Designing a minibinder against a copper-responsive regulator

How does a small protein cover a long hydrophobic surface studded with charges of both signs? That is the problem posed by this site on a Cu(I)-responsive transcriptional regulator from Alphaproteobacteria. Its helices offer nonpolar side chains to bury, but the charged groups among them need either water or a partner.

The target sequence: MNIGAAAQASGLPQKTIRSYEEIGLLTADRAANGYRDYTTEDVHRLRFLQRSRSLGFSVAECRQLLSLYTDRDRAGADVKAVASEKLAEVDRKITELTELRIN

The starting binder, 90 residues long: MNEELKKAIKEFIKEGPGNDDTTIELVKELKRLVNRLEELREIAKEEGDEEIIAELKMYEKILKLIFALLLILFDDEKEKEEEEEEEEEN

Backbone model:
């Protein structure tokens, strides 16, 4: 789809989509006529970025979140599993720090 | 700082997304970890342990990122449900 359709589908202004390409958050293919061609996956990434920015995350933080989001491209349950594993990792670290200070 | 994260978690749990028990469980676990981390932060501040304070800030950022990911997942599931309803009408 063209940039106008991608903007409507993602809720982002066209200037913002172009800005994200310039900084490497998105790479769109080119159609035979030279225009950018956005896939359904590209629109999913743009919607993810729109939601992340609306929550107040910086571009650097959005890049980190997008990396985690992309790793889930098979199923939503995989994203919950990654979140659970990271929570367990943080839990172990906090427990270690707690034991050192109490005992 | 952490007060905004704690407030957002409390409101999310209070309103109850009702449609996904595993998401609520993850957010409750996240809330527990935020509370424990804050207790350690107060102890580290009283002792002036700047290395531990920096380490706790890193974990706070990680927990904030996980919560944002869970919020986005929840919103994404709601949007898919609305799209399915529109397709059934068409």
């Amino acid at each position: 789809m063209n940039i106008g359709a991608a903007a409507q589908a993602s809720g982002l202004p066209q200037k913002t989509i172009r800005s994200y390409e310039e900084i490497g958050l998105l790479t769109a293919d080119r159609a035979a006529n030279g225009y950018r061609d956005y896939t359904t996956e590209d629109v999913h990434r743009l919607r993810f970025l729109q939601r992340s920015r609306s929550l107040g995350f910086s571009v650097a933080e959005c890049r980190q979140l997008l990396s985690l989001y992309t790793d889930r491209d098979r199923a939503g349950a995989d994203v919950k599993a990654v979140a659970s594993e990271k929570l367990a990792e943080v839990d172990r670290k906090i427990t270690e720090l707690t034991e050192l200070r109490i005992n | 700082m952490n007060e905004e994260l704690k407030k957002a978690i409390k409101e999310f749990i209070k309103e109850g997304p009702g449609n996904d028990d595993t998401t609520i469980e993850l957010v409750k676990e996240l809330k527990r970890l935020v509370n424990r981390l804050e207790e350690l932060r107060e102890i580290a501040k009283e002792e002036g342990d700047e290395e531990i304070i920096a380490e706790l800030k890193m974990y706070e950022k990680i927990l904030k990122l996980i919560f944002a990911l869970l919020l986005i997942l929840f919103d994404d599931e709601k949007e898919k449900e609305e799209e399915e309803e529109e397709e059934e009408e068409n």

The binder's second helix runs along the target from Lys80 to Arg101, while its third reaches a patch around target Phe48, Leu55 and Phe57. All structures and outcomes here come from computation, and none has been measured in the laboratory. Mutations always refer to the binder, and each variant is compared with the parent sequence, the best design up to that point.

1. What happens with D20S/T22E/E77D, which alters three partners of target Lys80? Binder Asp20 and Glu77 form salt bridges with it, and Thr22 a hydrogen bond. Predicted affinity is about the same, so the parent sequence stays. Ser20 and Asp77 make no lasting contact, but Glu22 now pairs with the lysine, plausibly making up for them.

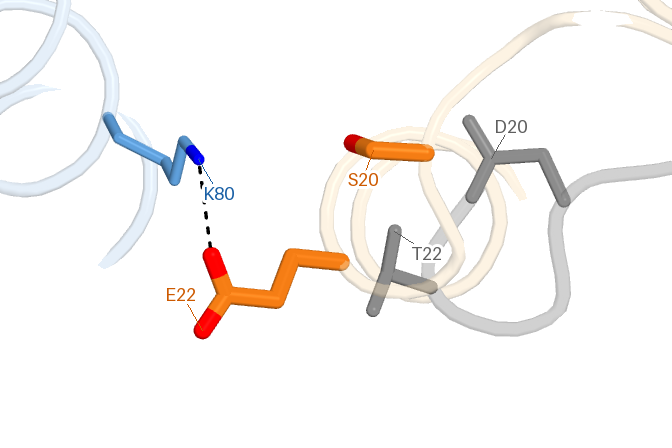
T22E and D20S near target Lys80, with old side chains in gray, new ones in orange and the target in blue. Only one of the repeated predictions is pictured each time, with dashes for its possible hydrogen bonds; the discussion ignores those that don't recur across predictions.

2. How does L37F/L40D/E79K fare? Binder Leu37 rests on target Ile94, Leu40 covers target Leu97 and Thr98, and Glu79 pairs with target Arg47 and Arg51. The variant is predicted to bind more weakly. It cannot be placed reliably on the target, so its contacts are unknown, though an acid on a nonpolar surface and a lysine beside arginines are both plausible costs.

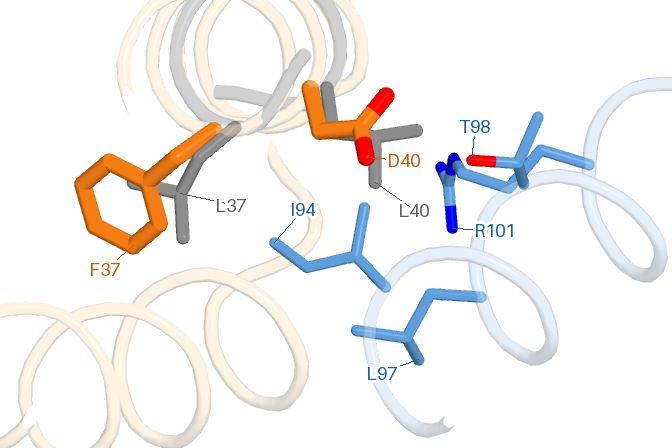
L40D and L37F laid onto the parent's pose, beside target Ile94, Leu97, Thr98 and Arg101.

3. What should we expect from L30A/Y59E/A68I? Binder Leu30 touches target Leu87, Tyr59 lies along target Lys93, and Ala68 meets target Phe57 and Leu65. The score is essentially unmoved, and the variant is set aside. Ile68 adds target Phe48, Ser52 and Leu55, while Ala30 hardly reaches its old partner, so a gain and a loss may cancel.

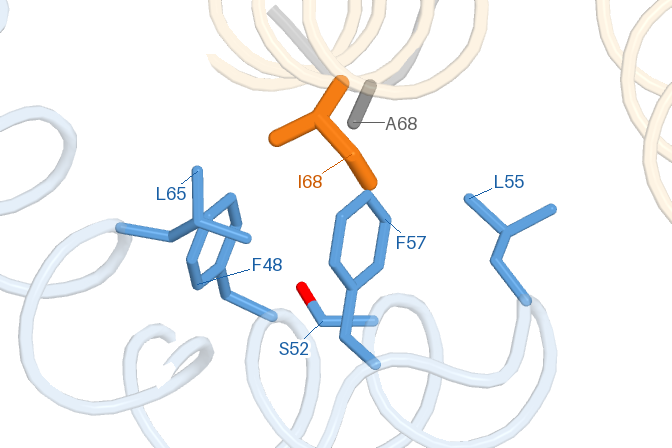
A68I among target Phe48, Ser52, Leu55, Phe57 and Leu65, with the old binder laid onto the new pose.

4. Does D20Q/Y59E/L63W help or hurt? The old residues contact target Lys80, Lys93 and Val90, respectively. The combination is expected to hurt, and no dependable bound arrangement emerges. Earlier variants tolerate Y59E and the loss of Asp20, so suspicion falls on the tryptophan, which may be too bulky for position 63.

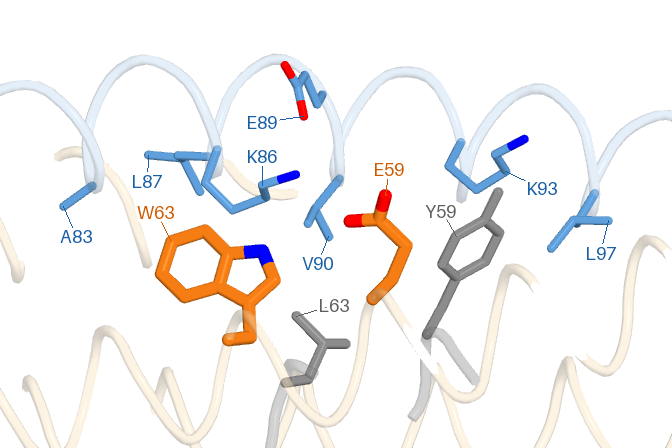
Y59E and L63W with target residues including Leu87, Val90 and Lys93.

5. What if two acids trade lengths, as in D76E/E79D? Both originally pair with target Arg51, and Glu79 also with target Arg47. Predicted binding holds level, and the parent sequence remains. Glu76 hydrogen-bonds to target Tyr69 but approaches the like charge of target Asp73. Asp79 keeps target Arg47 and binder Asp75 takes over Arg51, suggesting that these charges can readily swap partners.

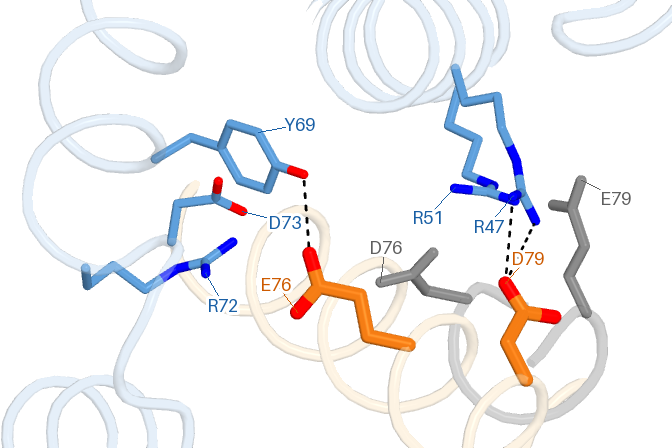
D76E and E79D near target Arg47, Arg51, Tyr69 and Asp73.

6. Where does D49N/A68V/E79D lead? Binder Asp49 pairs with target Arg101, Ala68 touches target Phe57 and Leu65, and Glu79 bridges target Arg47 and Arg51. There is no appreciable change in predicted affinity, and nothing is kept. Asn49 loses the salt bridge, Val68 meets target Phe48 and Phe57, and Asp79 engages target His44 and Arg47. These exchanges appear to balance.

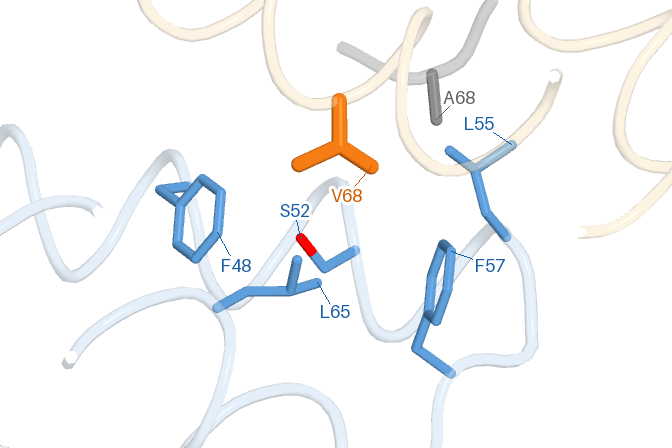
A68V facing target Phe48, Ser52, Leu55, Phe57 and Leu65.

7. And what of I66V/A68L/E79M? Binder Ile66 lies against target Ala83, Lys86 and Leu87, Ala68 against target Phe57 and Leu65, and Glu79 pairs with the same two arginines. This variant is predicted to bind more tightly and becomes the parent sequence. Leu68 spans target Phe48, Ser52, Leu55 and Phe57, Met79 touches target Glu41, His44 and Arg72, and Val66 keeps target Ala83 and Leu87. Fuller coverage of the hydrophobic patch is a reasonable explanation, although the three mutations cannot be separated.

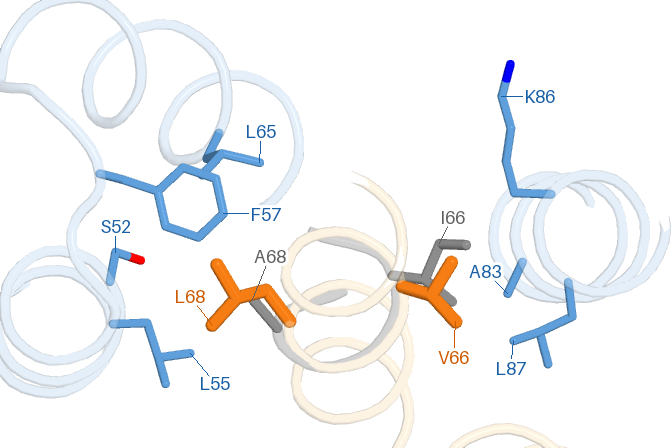
A68L and I66V near target Leu55, Phe57, Ala83 and Leu87, with the old binder laid onto the new pose.

8. How will the interface respond to E47F/F67I/L73F? Binder Glu47 pairs with target Arg101, Phe67 grazes target Leu55, and Leu73 fits against target Gly76, Val79 and Lys80. Predicted affinity falls sharply, leaving no trustworthy model of the complex. The lost acid and a rigid ring crowding the target helix at binder position 73 could both contribute.

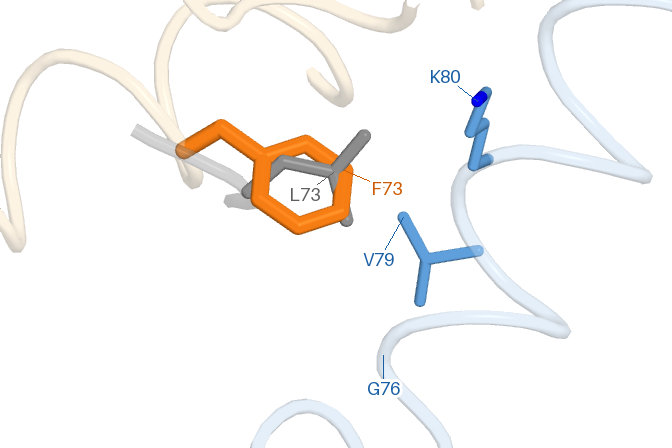
L73F beside target Gly76, Val79 and Lys80.

9. Which way does L68F/L69F/E82H move the prediction? Binder Leu68 covers the patch around target Phe48, Leu69 touches target Val79, Val82 and Ala83, and Glu82 hydrogen-bonds to target His44. The variant is inferior by the score. Phe68 adds target Leu65, but Phe69 trades target Val82 and Ala83 for the target's Leu68, and His82 has no stable partner. The rings may fit less well than the leucines, even where they touch more.

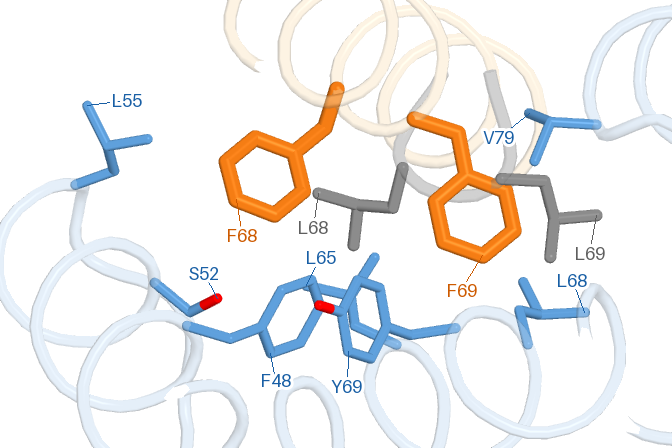
L68F and L69F with target residues including Phe48, Leu65, Leu68 and Val79.

10. What follows from L30W/Y59D/L69K? Binder Leu30 sits on target Leu87, Tyr59 on target Lys93, and Leu69 on target Val79, Val82 and Ala83. These mutations are predicted to weaken binding. Trp30 and Asp59 retain their partners, whereas Lys69 turns toward target Tyr69 and Asp73. Vacating the nonpolar surface around target Val79 is a likely cost.

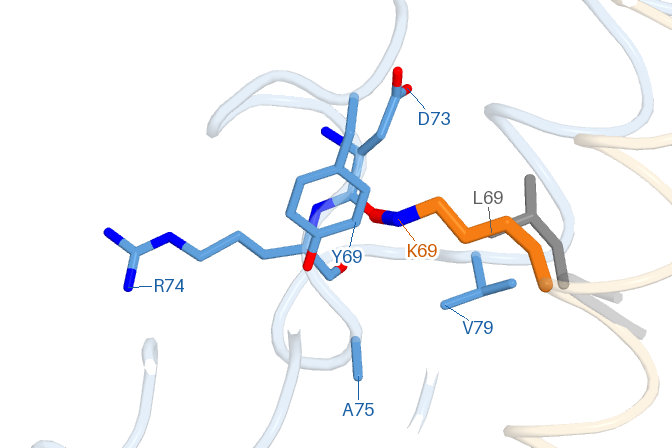
L69K near target Tyr69, Asp73 and Val79, with the old binder laid onto the new pose.

11. Is L30M/K64R/L68F a gain or a loss? Binder Leu30 contacts target Leu87, while Lys64 and Leu68 share target Leu55 and Phe57, the lysine also hydrogen-bonding to the Leu55 backbone. Predicted affinity falls. Met30 keeps its partner, Arg64 gives up that hydrogen bond for a salt bridge with target Glu61, and Phe68 spreads onto target Arg51 and Leu65. A second setback with Phe68 hints that the ring is oversized, though it is never tested alone.

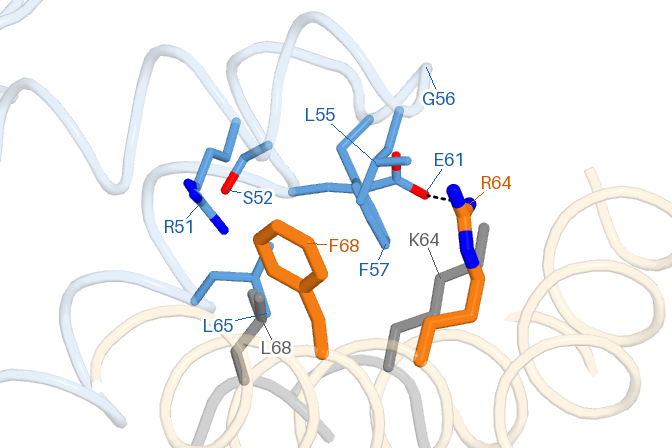
L68F and K64R near target Arg51, Leu55, Phe57, Glu61 and Leu65.

12. What does K61R/D76G do? Binder Lys61 touches target Phe57 and pairs with target Glu61, while Asp76 pairs with target Arg72 but lies near target Asp73. The pair is expected to help, and it is carried forward. Arg61 keeps the salt bridge, Gly76 only brushes the target, and binder Ala8, Glu11 and Phe67 gain contact with target Arg51. Relief of repulsion from target Asp73 may outweigh the lost salt bridge, though the arginine could also contribute.

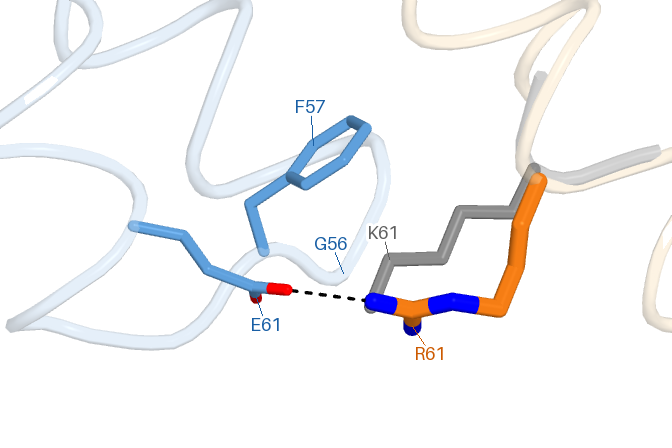
K61R beside target Gly56, Phe57 and Glu61.

13. How about D20W/I72F/M79R? Binder Asp20 now has no regular partner, Ile72 nestles among target Phe48, Leu68, Tyr69, Arg72 and Val79, and Met79 lies on target Arg72 and Asp73. The variant is predicted to bind far more weakly. Phe72 loses target Phe48 and Leu68, Arg79 pairs with target Glu41 but sits near the positive Arg72, and Trp20 stays unengaged. Probably the ring fits the isoleucine's recess poorly, with repulsion adding to the damage.

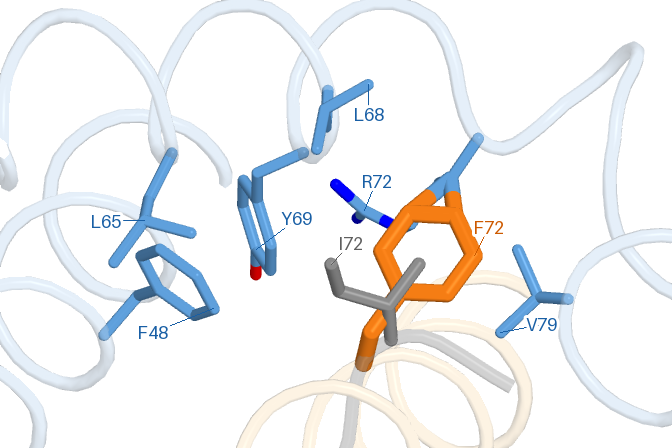
I72F among target Phe48, Leu68, Tyr69, Arg72 and Val79.

14. What is the effect of L69A/I72G? Binder Leu69 covers target Val79, Val82 and Ala83, and Ile72 occupies the neighboring recess by target Phe48 and Tyr69. By the score, the result is greatly inferior. Ala69 scarcely reaches target Val79, and Gly72 just skims target Tyr69. The loss of buried nonpolar surface is the likely reason, and glycine may also loosen the helix.

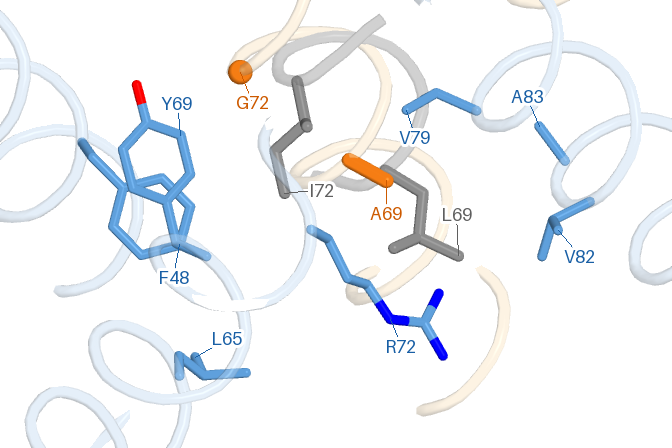
I72G and L69A opposite target Phe48, Tyr69, Val79, Val82 and Ala83.

15. Where would you place L30A/E47V/I62V? Binder Leu30 touches target Leu87, Glu47 pairs with target Arg101, and Ile62 meets target Lys86 and Val90. The set is expected to hurt. Val62 retains both partners, but Ala30 nearly loses contact and Val47 has nothing steady. Since L30A is tolerated in variant 3, the missing salt bridge is the stronger suspect.

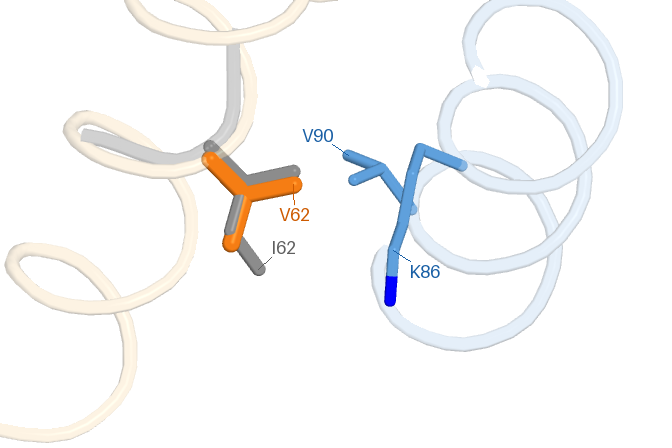
I62V against target Lys86 and Val90.

16. What comes of N35R/Y59Q/E89N? Binder Tyr59 lies along target Lys93, while Asn35 and Glu89 have no persistent target contacts. Predicted affinity rises, giving a new parent sequence. Gln59 still rests on the lysine and the other two remain unengaged, so the contacts do not explain the gain.

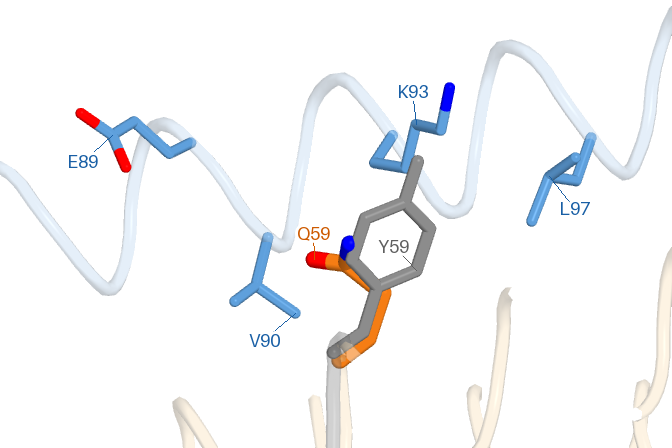
Y59Q near target Glu89, Val90, Lys93 and Leu97.

17. How does E47K/E55M/L73K compare? Binder Glu47 and Glu55 pair with target Arg101 and Lys93, respectively, and Leu73 touches target Gly76, Val79 and Lys80. The mutations are predicted to weaken binding severely. Both salt bridges vanish, although Met55 rests on target Leu97 and the lysines find backbone hydrogen bonds. Added positive charge beside target Arg101 and Lys80 probably compounds the loss.

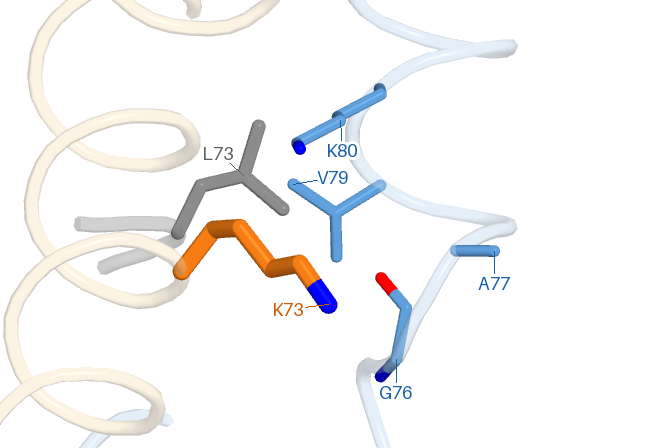
L73K beside target Gly76, Ala77, Val79 and Lys80.

18. What would you predict for L5A/E39V/E83R? Binder Leu5 grazes target Leu55, Glu39 has no lasting contact, and Glu83 lies near target Asp73. The variant is superior by the score and is kept. Arg83 forms a salt bridge with that aspartate, while contacts at positions 5 and 39 hardly change. Turning repulsion into attraction is the most evident explanation, though no variant isolates it.

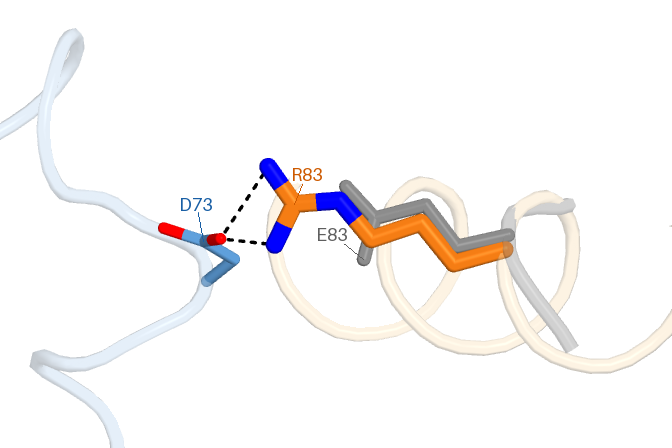
E83R next to target Asp73.

Variant 18 is the best design overall and is predicted to bind far more tightly than the start, with a confidently modelled interface. It carries I66V/A68L/E79M, K61R/D76G, N35R/Y59Q/E89N and L5A/E39V/E83R.

Its sequence: MNEEAKKAIKEFIKEGPGNDDTTIELVKELKRLVRRLEVLREIAKEEGDEEIIAELKMQERILKLVFLLLLILFDGEKMKEEREEEEENN

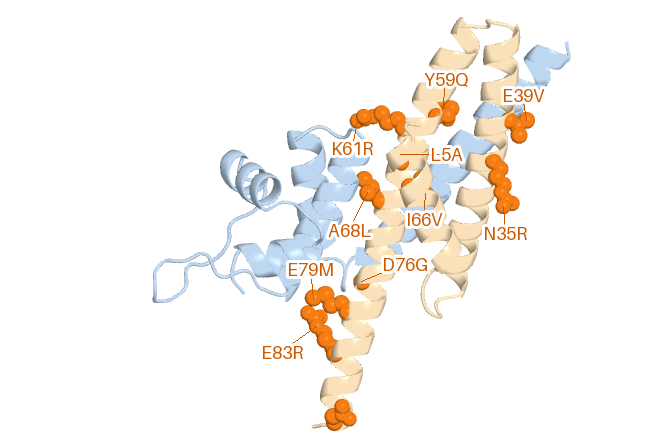
The final complex, with the target pale blue, the binder pale orange and side chains that differ from the start as orange spheres.

What, then, does this target want? The predictions favor medium-sized aliphatic side chains on the binder's third helix: Leu68 against target Phe48, Leu55 and Phe57, Ile72 by target Phe48 and Tyr69, and Leu69 and Leu73 around target Val79. Binder leucines 26, 30, 33, 40 and 63 continue the nonpolar strip along target Leu87, Val90 and Leu97.

Around that core they favor complementary charges: Glu47 facing target Arg101, Arg61 facing target Glu61, and Arg83 facing target Asp73, with neutral residues at positions 76 and 79. Binder Arg32 and Arg36 pair with target Asp91 but are never varied. Because mutations come in groups, each preference is an inference. Still, the predictions disfavor variants that put aromatic rings at 63, 68, 69, 72 or 73, place lysine at 69 or 73, shrink 69 and 72 together, or remove the acid at 47.